# Editing a nanobody against a RelE/StbE family toxin

The nanobody covered a patch of an Actinomycetes RelE/StbE family addiction module toxin, made up of a glycine-rich, acidic loop, neighboring strands with hydrophobic side chains, and a helix near the N-terminus. All structures and binding outcomes here were computational predictions, not measurements.

Target sequence: MTYRVEFSPSASRQFRKLDGSARRRIQGAIELLQGEPRPSGAKKLVGGDGEWRVRTGDYRIIYEIHDDVLLVLVLAVGHRREIYQRL

Starting nanobody, numbered sequentially along the chain: QVQLVESGGGSVQAGGSLRLSCAASGQTDSIRRLGWFRQAPGKEREGVAALRRNVGKTYYADSVKGRFTVSLDNAKNTVYLQMNSLKPEDTALYYCAARVIGRIGSTPFDGYDYWGQGTQVTVSA

Modelled complex:
């Protein structure tokens, strides 16, 4: 199955603020999610509000999965240091 | 950025009711959970009620369970706290708060990023 990808307004703003190399890296990770939205490196955020997370280099993609309509909704993108300091 | 404005506070006799409102504005698509908190003079702020926006699941502090109800009007981006059977111990400054995308917490009342300025609730004996 192939999932469509959409960005929330917040994720779109964050994506536009990234430099070109970061955008290319994130886009590559998103393309992999279209084929498999739950890859082995993905984690559902325990203690979160239904979000999933994948990493690509120093960046993270936070998203949710809508299996009923084959949609990956990207909720946030950004550098790991800027998203959360719990690491 | 998210802005939160509470209203509906006031004075009421014990046993009475009040309904608090919290209007959210700004980047409201980023909000995943909304919560109500309170702080009485000389005490630490405590969680009262929370609601997960996506699925509508609610959480309550034991001290208010059965008396308070949290609800959300998505069309208005407004969360409510219906407070029934009020007691003098419910007297506090009540805050609305929002938890946004990607935050986590060990309890329903952790990880809130945005806070209102609060609305006073006073319950007389």
């Amino acid at each position: 199955m192939t999932y469509r990808v959409e960005f929330s307004p917040s994720a779109s703003r964050q994506f536009r603020k990234l430099d070109g190399s970061a955008r290319r890296r994130i886009q590559g990770a998103i393309e992999l999610l279209q084929g498999e939205p739950r890859p082995s490196g993905a984690k559902k955020l325990v203690g979160g509000d239904g979000e999933w997370r994948v990493r690509t280099g120093d960046y993270r993609i936070i998203y949710e999965i809508h299996d009923d309509v084959l949609l990956v909704l990207v909720l946030a993108v950004g550098h790991r240091r800027e998203i959360y300091q719990r690491l | 950025q998210v802005q939160l404005v509470e209203s509906g506070g006031g004075s009421v006799q014990a046993g009475g009711s009040l309904r608090l409102s919290c209007a959210a504005s700004g980047q409201t698509d980023s909000i995943r959970r909304l919560g109500w908190f309170r702080q009485a003079p000389g005490k630490e702020r405590e969680g009262v009620a929370a609601l997960r926006r996506n699925v509508g699941k609610t959480y309550y502090a034991d001290s208010v369970k059965g008396r308070f109800t949290v609800s959300l009007d998505n069309a208005k981006n407004t969360v409510y706290l219906q407070m029934n059977s009020l007691k003098p111990e419910d007297t506090a400054l009540y805050y609305c708060a929002a938890r946004v995308i990607g935050r986590i917490g060990s309890t329903p009342f952790d990880g809130y990023d945005y806070w209102g300025q609060g609305t006073q609730v006073t319950v007389s004996a």

## 1. D to E at position 29, I to L at position 104

In the binder, CDR1's D29 touched target P9 and hydrogen-bonded to S10, while CDR3's I104 lay against target G47. Together the edits were predicted to impair binding severely. No reliable pose emerged, and neither edit could be blamed individually.

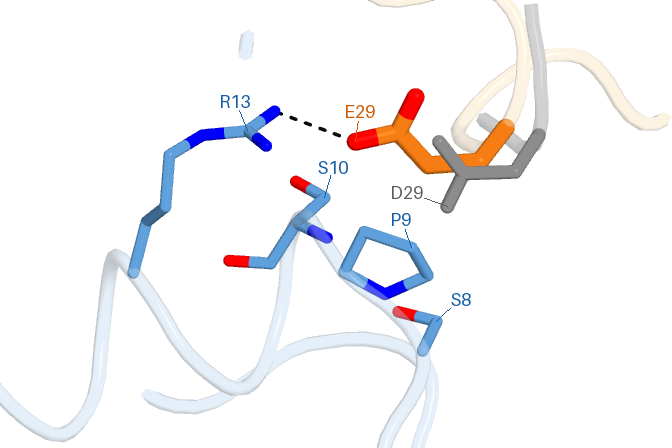
D to E at position 29 near target P9, S10 and R13, with the old side chain gray, the new one orange and target residues blue. Only one of the repeated predictions is pictured each time, with dashes for its possible hydrogen bonds; the text follows the consensus of the predictions, so the two can differ.

## 2. G to D at position 105

Binder G105, in CDR3, made a backbone-to-backbone hydrogen bond with target G47. The calculation strongly disfavored aspartate and left the pose uncertain. Such a close backbone approach may have left no room for a side chain.

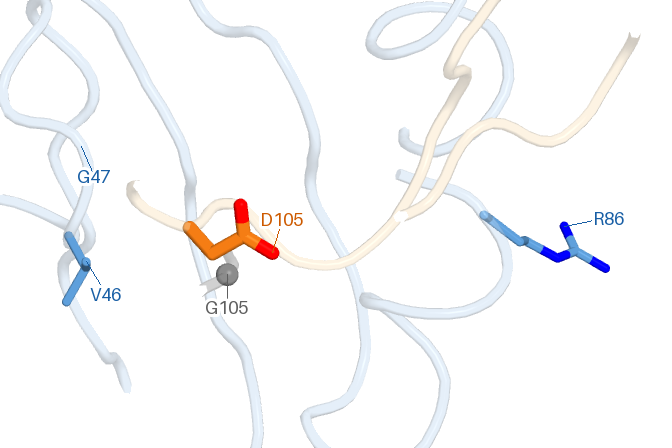
G to D at position 105 near target V46, G47 and R86.

## 3. I to T at position 104

Binder I104 rested on target G47. This edit was expected to enhance affinity greatly, and the design became the current lead. Threonine kept the same contact, so the contacts did not explain the gain. A smaller, more polar side chain perhaps suited the loop's exposed backbone.

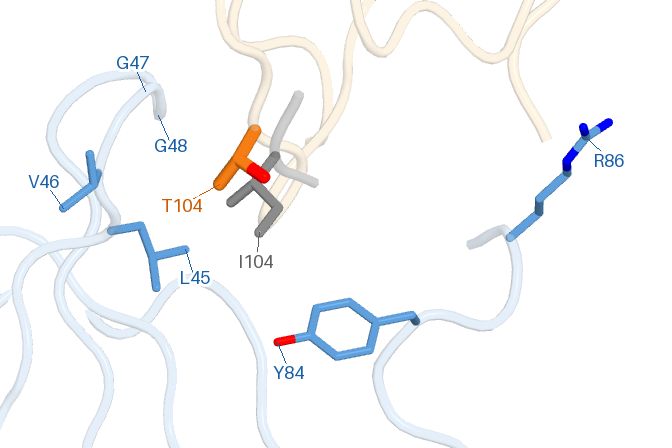
I to T at position 104 beside target L45 through G48.

## 4. G to I at position 102

The backbone of binder G102, in CDR3, hydrogen-bonded to target E51. Isoleucine was predicted to destabilize the complex heavily. The model found no convincing arrangement, possibly because a side chain crowded the site or restricted the backbone.

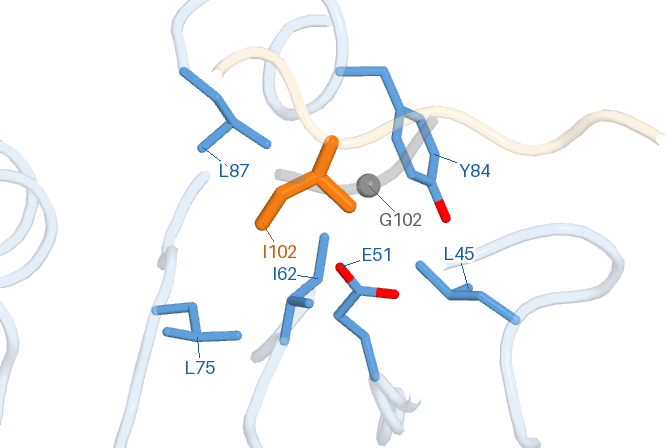
G to I at position 102 near target L45, E51 and I62.

## 5. T to D at position 104

The current lead's T104 contacted target G47. Aspartate was predicted to be very harmful, leaving no dependable pose. Its negative charge probably suited an already acidic loop poorly.

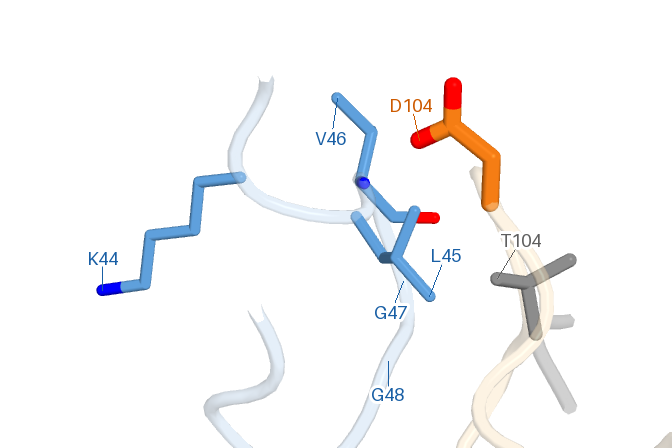
T to D at position 104, overlaid on the earlier pose beside target L45 through G48.

## 6. R to K at position 32

Binder R32, in CDR1, formed salt bridges with target E51 and E64, lay against D49 and hydrogen-bonded to its backbone. Lysine was expected to reduce affinity sharply. It kept the E64 bridge but merely touched D49 and E51, and a new hydrogen bond from binder N54 to E64 did not compensate. Arginine's broad guanidinium group seemed able to serve several partners in a way lysine's amine could not.

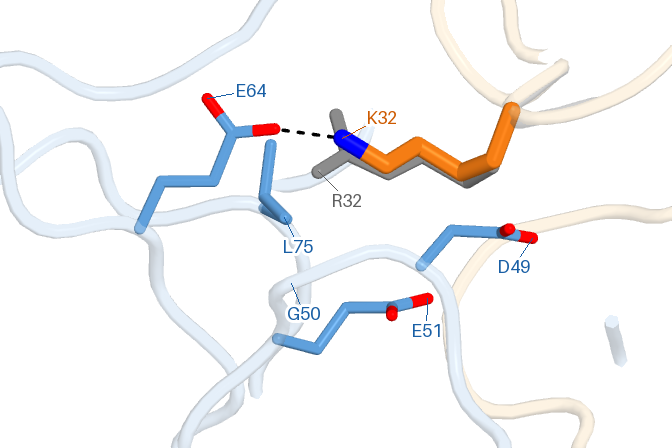
R to K at position 32 among target D49, E51 and E64.

## 7. T to P at position 104

Binder T104 sat against target G47, just before G105's backbone bond. The calculation strongly disfavored proline and produced no trustworthy pose. The rigid ring, which lacks a backbone NH, may have distorted this stretch of CDR3.

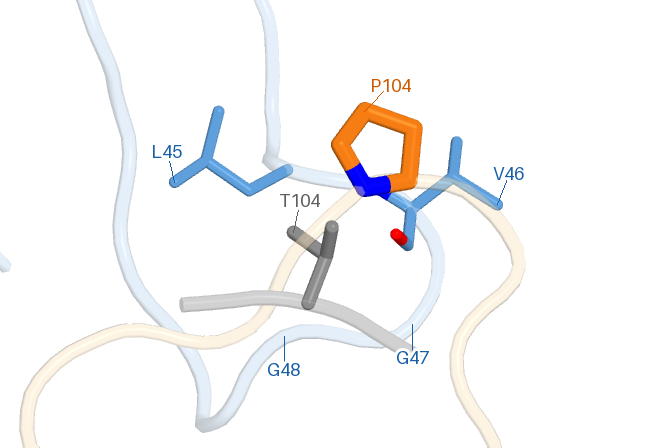
T to P at position 104, overlaid on the earlier pose beside target V46, G47 and G48.

## 8. I to D at position 101

Binder I101, in CDR3, nestled against target I62 and L75. Aspartate was predicted to impair binding badly. The pose was unresolved, but burying a carboxylate on a hydrophobic patch near target E51 would likely be costly.

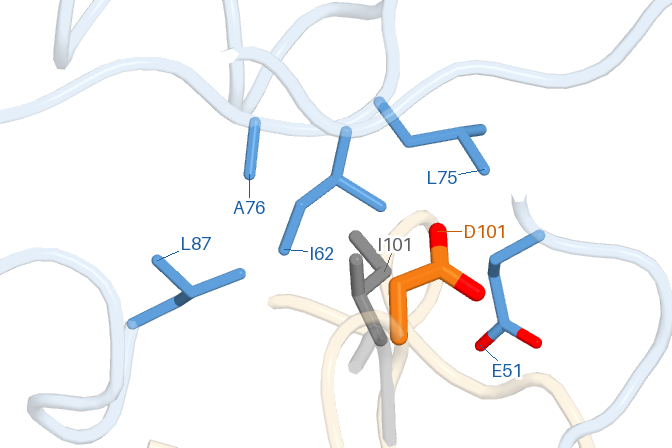
I to D at position 101, overlaid on the earlier pose near target E51, I62 and L75.

## 9. R to H at position 32

Binder R32 tied together target D49, E51 and E64. With histidine, affinity was expected to drop steeply, and no clear pose formed. Shorter and mostly neutral, histidine presumably could not span those acidic residues.

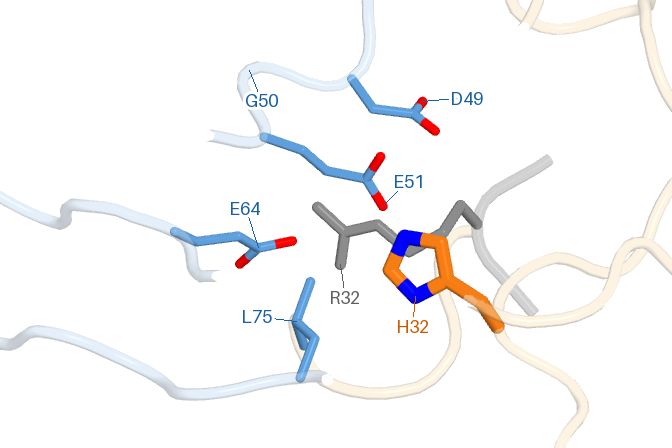
R to H at position 32 among target D49, E51 and E64.

## 10. I to T at position 101, D to Y at position 113

In CDR3, binder I101 contacted target I62 and L75, while D113 only grazed target R86. The pair was predicted to destabilize the complex substantially. T101 retained only L75, Y113 brushed target L87, and the hydrogen bonds from binder R32 to D49 and G102 to E51 disappeared. Weaker hydrophobic packing was a plausible cause, though the edits were not separated.

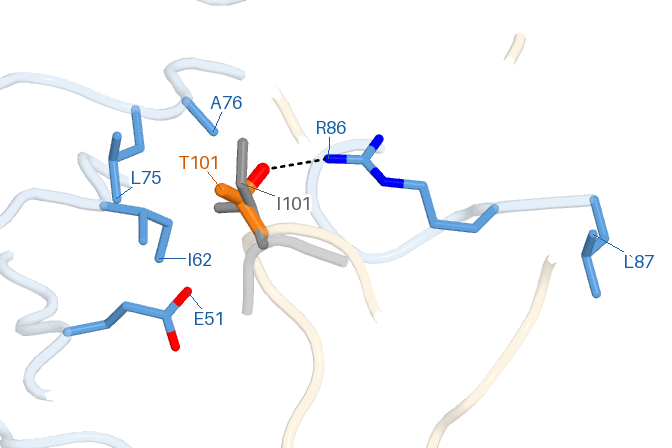
I to T at position 101 near target I62, L75 and L87.

## 11. D to E at position 29, Y to N at position 114

Binder D29 touched target P9 and hydrogen-bonded to S10's side chain and backbone, while CDR3's Y114 skimmed target R86 and L87. The combination was predicted to be harmful. E29 gained a salt bridge with target R13 but lost the bond to S10's side chain, and N114 made no lasting contact. Either edit could have been responsible.

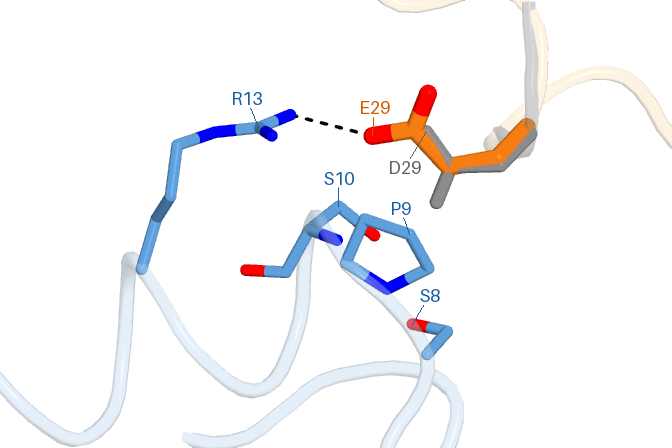
D to E at position 29 near target P9, S10 and R13.

## 12. N to R at position 54, D to A at position 113

Binder N54, in CDR2, had only marginal contact with target E64, as did D113 with target R86. This design was predicted to improve binding and became the current lead, carrying both edits forward. R54 formed a salt bridge with E64, and lay against and hydrogen-bonded to target H66. A113 had no persistent contact, while binder I101 now reached target L87. The added charge pairing may have helped, but neither edit was tested alone.

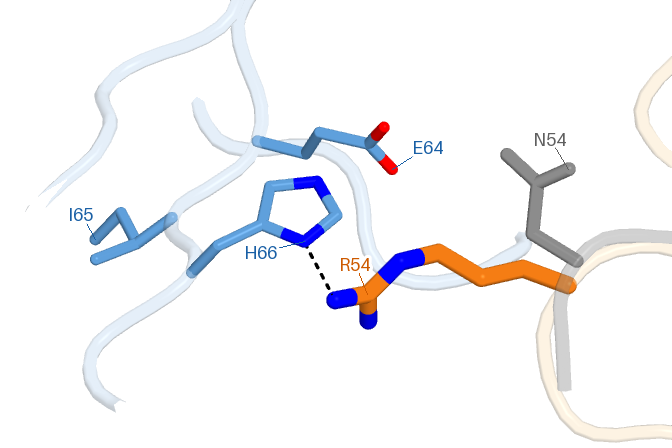
N to R at position 54 near target E64 and H66.

## 13. T to L at position 104

Binder T104 leaned on target G47. Leucine was expected to reduce affinity considerably. It touched both L45 and G47 of the target, but binder G102 lost its bond to E51, suggesting that the extra bulk shifted CDR3.

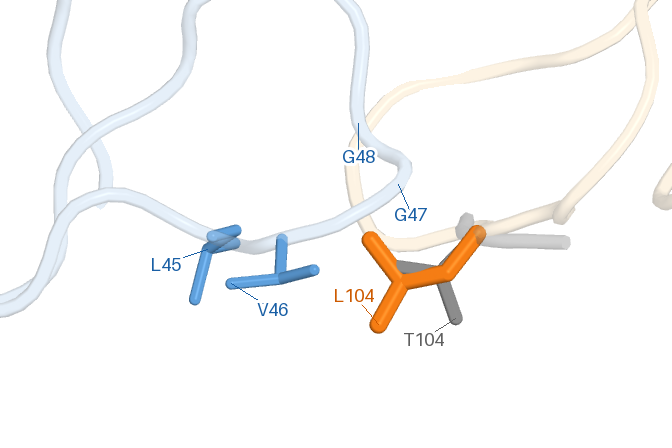
T to L at position 104 beside target L45 and G47.

## 14. I to V at position 101

Binder I101 now contacted target I62, L75 and L87. The calculation favored valine, making this design the current lead. V101 kept all those partners, and binder R99 gained a hydrogen bond to target G48's backbone. Trimming the side chain while keeping it hydrophobic may have let CDR3 settle closer.

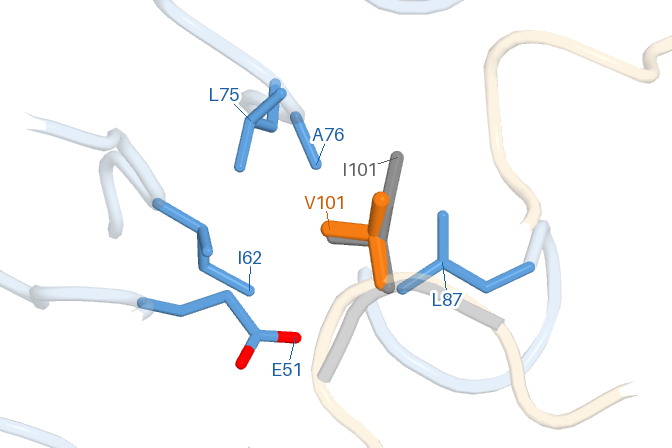
I to V at position 101 near target I62, L75 and L87.

## 15. G to L at position 105

Binder G105 paired its backbone with that of target G47. Leucine was predicted to be highly harmful and gave no credible pose. Since both charged and hydrophobic replacements fared poorly, space or backbone flexibility was the likely constraint.

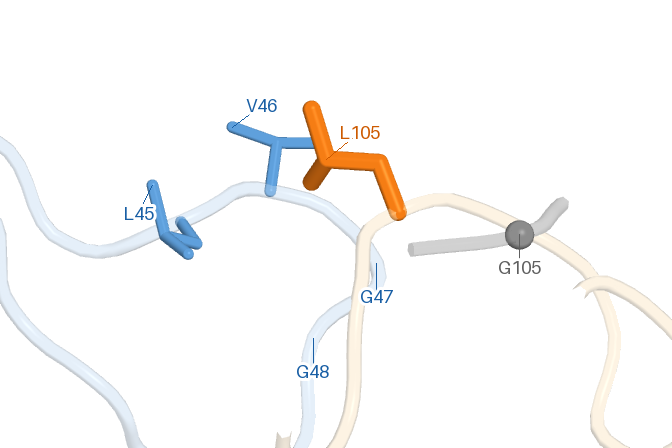
G to L at position 105, overlaid on the earlier pose beside target V46, G47 and G48.

## 16. R to H at position 52

Binder R52, in CDR2, gripped target D49 through packing, a salt bridge and a hydrogen bond to its backbone. Histidine was predicted to destabilize the complex markedly. Only its packing remained, while binder R33 stopped packing against D49 and R99 lost its bond to G48. Losing arginine's reach and charge apparently loosened the surrounding network.

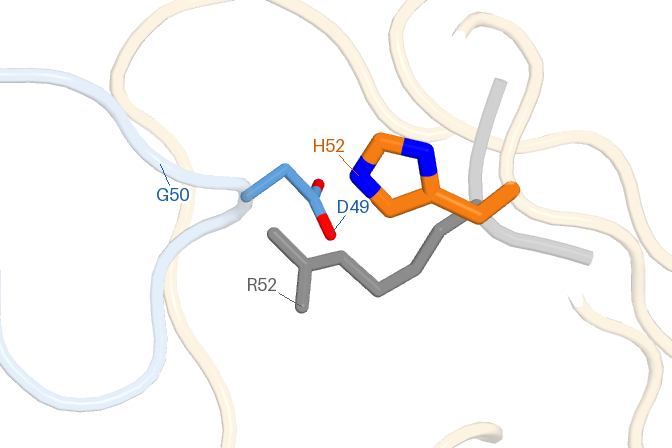
R to H at position 52 near target D49 and G50.

## 17. G to S at position 102

Binder G102 hydrogen-bonded through its backbone to target E51. Serine was expected to reduce affinity drastically, and no reliable pose was found. That even a small side chain fared so poorly suggested a very tight space or a backbone shape suited to glycine.

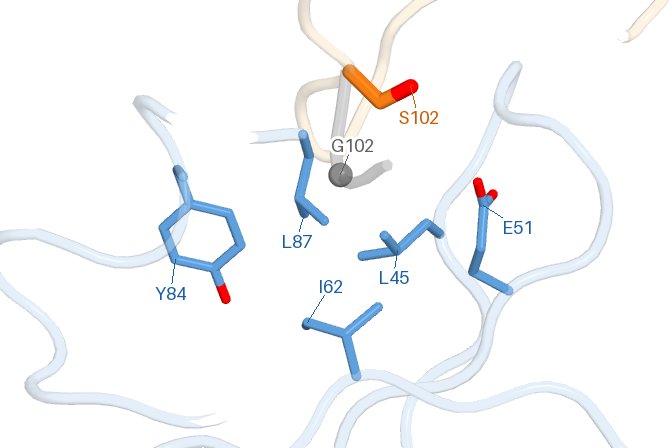
G to S at position 102 near target L45, E51 and I62.

## What the target wanted from a binder

The best overall was design 14, with a confidently modelled interface and far better predicted binding than the start. It carried N to R at position 54, I to V at position 101, I to T at position 104 and D to A at position 113.

Final sequence: QVQLVESGGGSVQAGGSLRLSCAASGQTDSIRRLGWFRQAPGKEREGVAALRRRVGKTYYADSVKGRFTVSLDNAKNTVYLQMNSLKPEDTALYYCAARVVGRTGSTPFDGYAYWGQGTQVTVSA

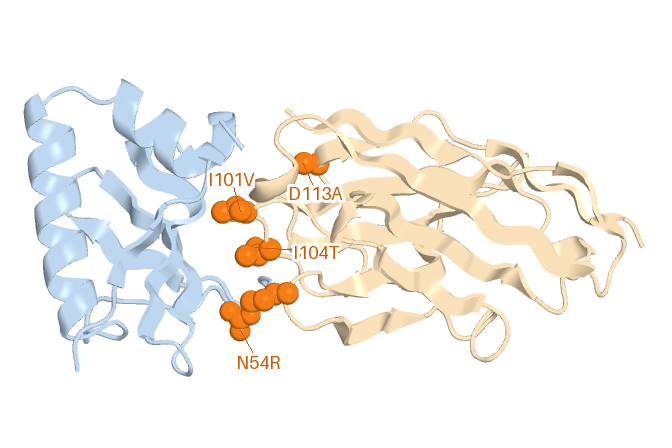
The final complex, with the target pale blue, the binder pale orange and side chains changed from the start as orange spheres.

The predictions favored arginines facing the target's acidic residues. Binder R33, R52 and R99 converged on D49, R32 bridged E51 and E64, and R54 also paired with E64. Of these, only R32 and R52 were challenged by replacement, and both appeared to need arginine.

In CDR3, the calculation preferred a compact hydrophobic valine at 101 against target I62, L75 and L87, threonine at 104 against L45 and G47, and glycines at 102 and 105 for backbone bonds to E51 and G47. At the edges, binder D29 held target S8 through S10 and Y114 met L87, though neither was edited alone.

The predictions argued against any replacement tried for those glycines, a negative charge at 101 or 104, proline or bulky aliphatic residues at 104, and trading R32 for lysine or histidine or R52 for histidine.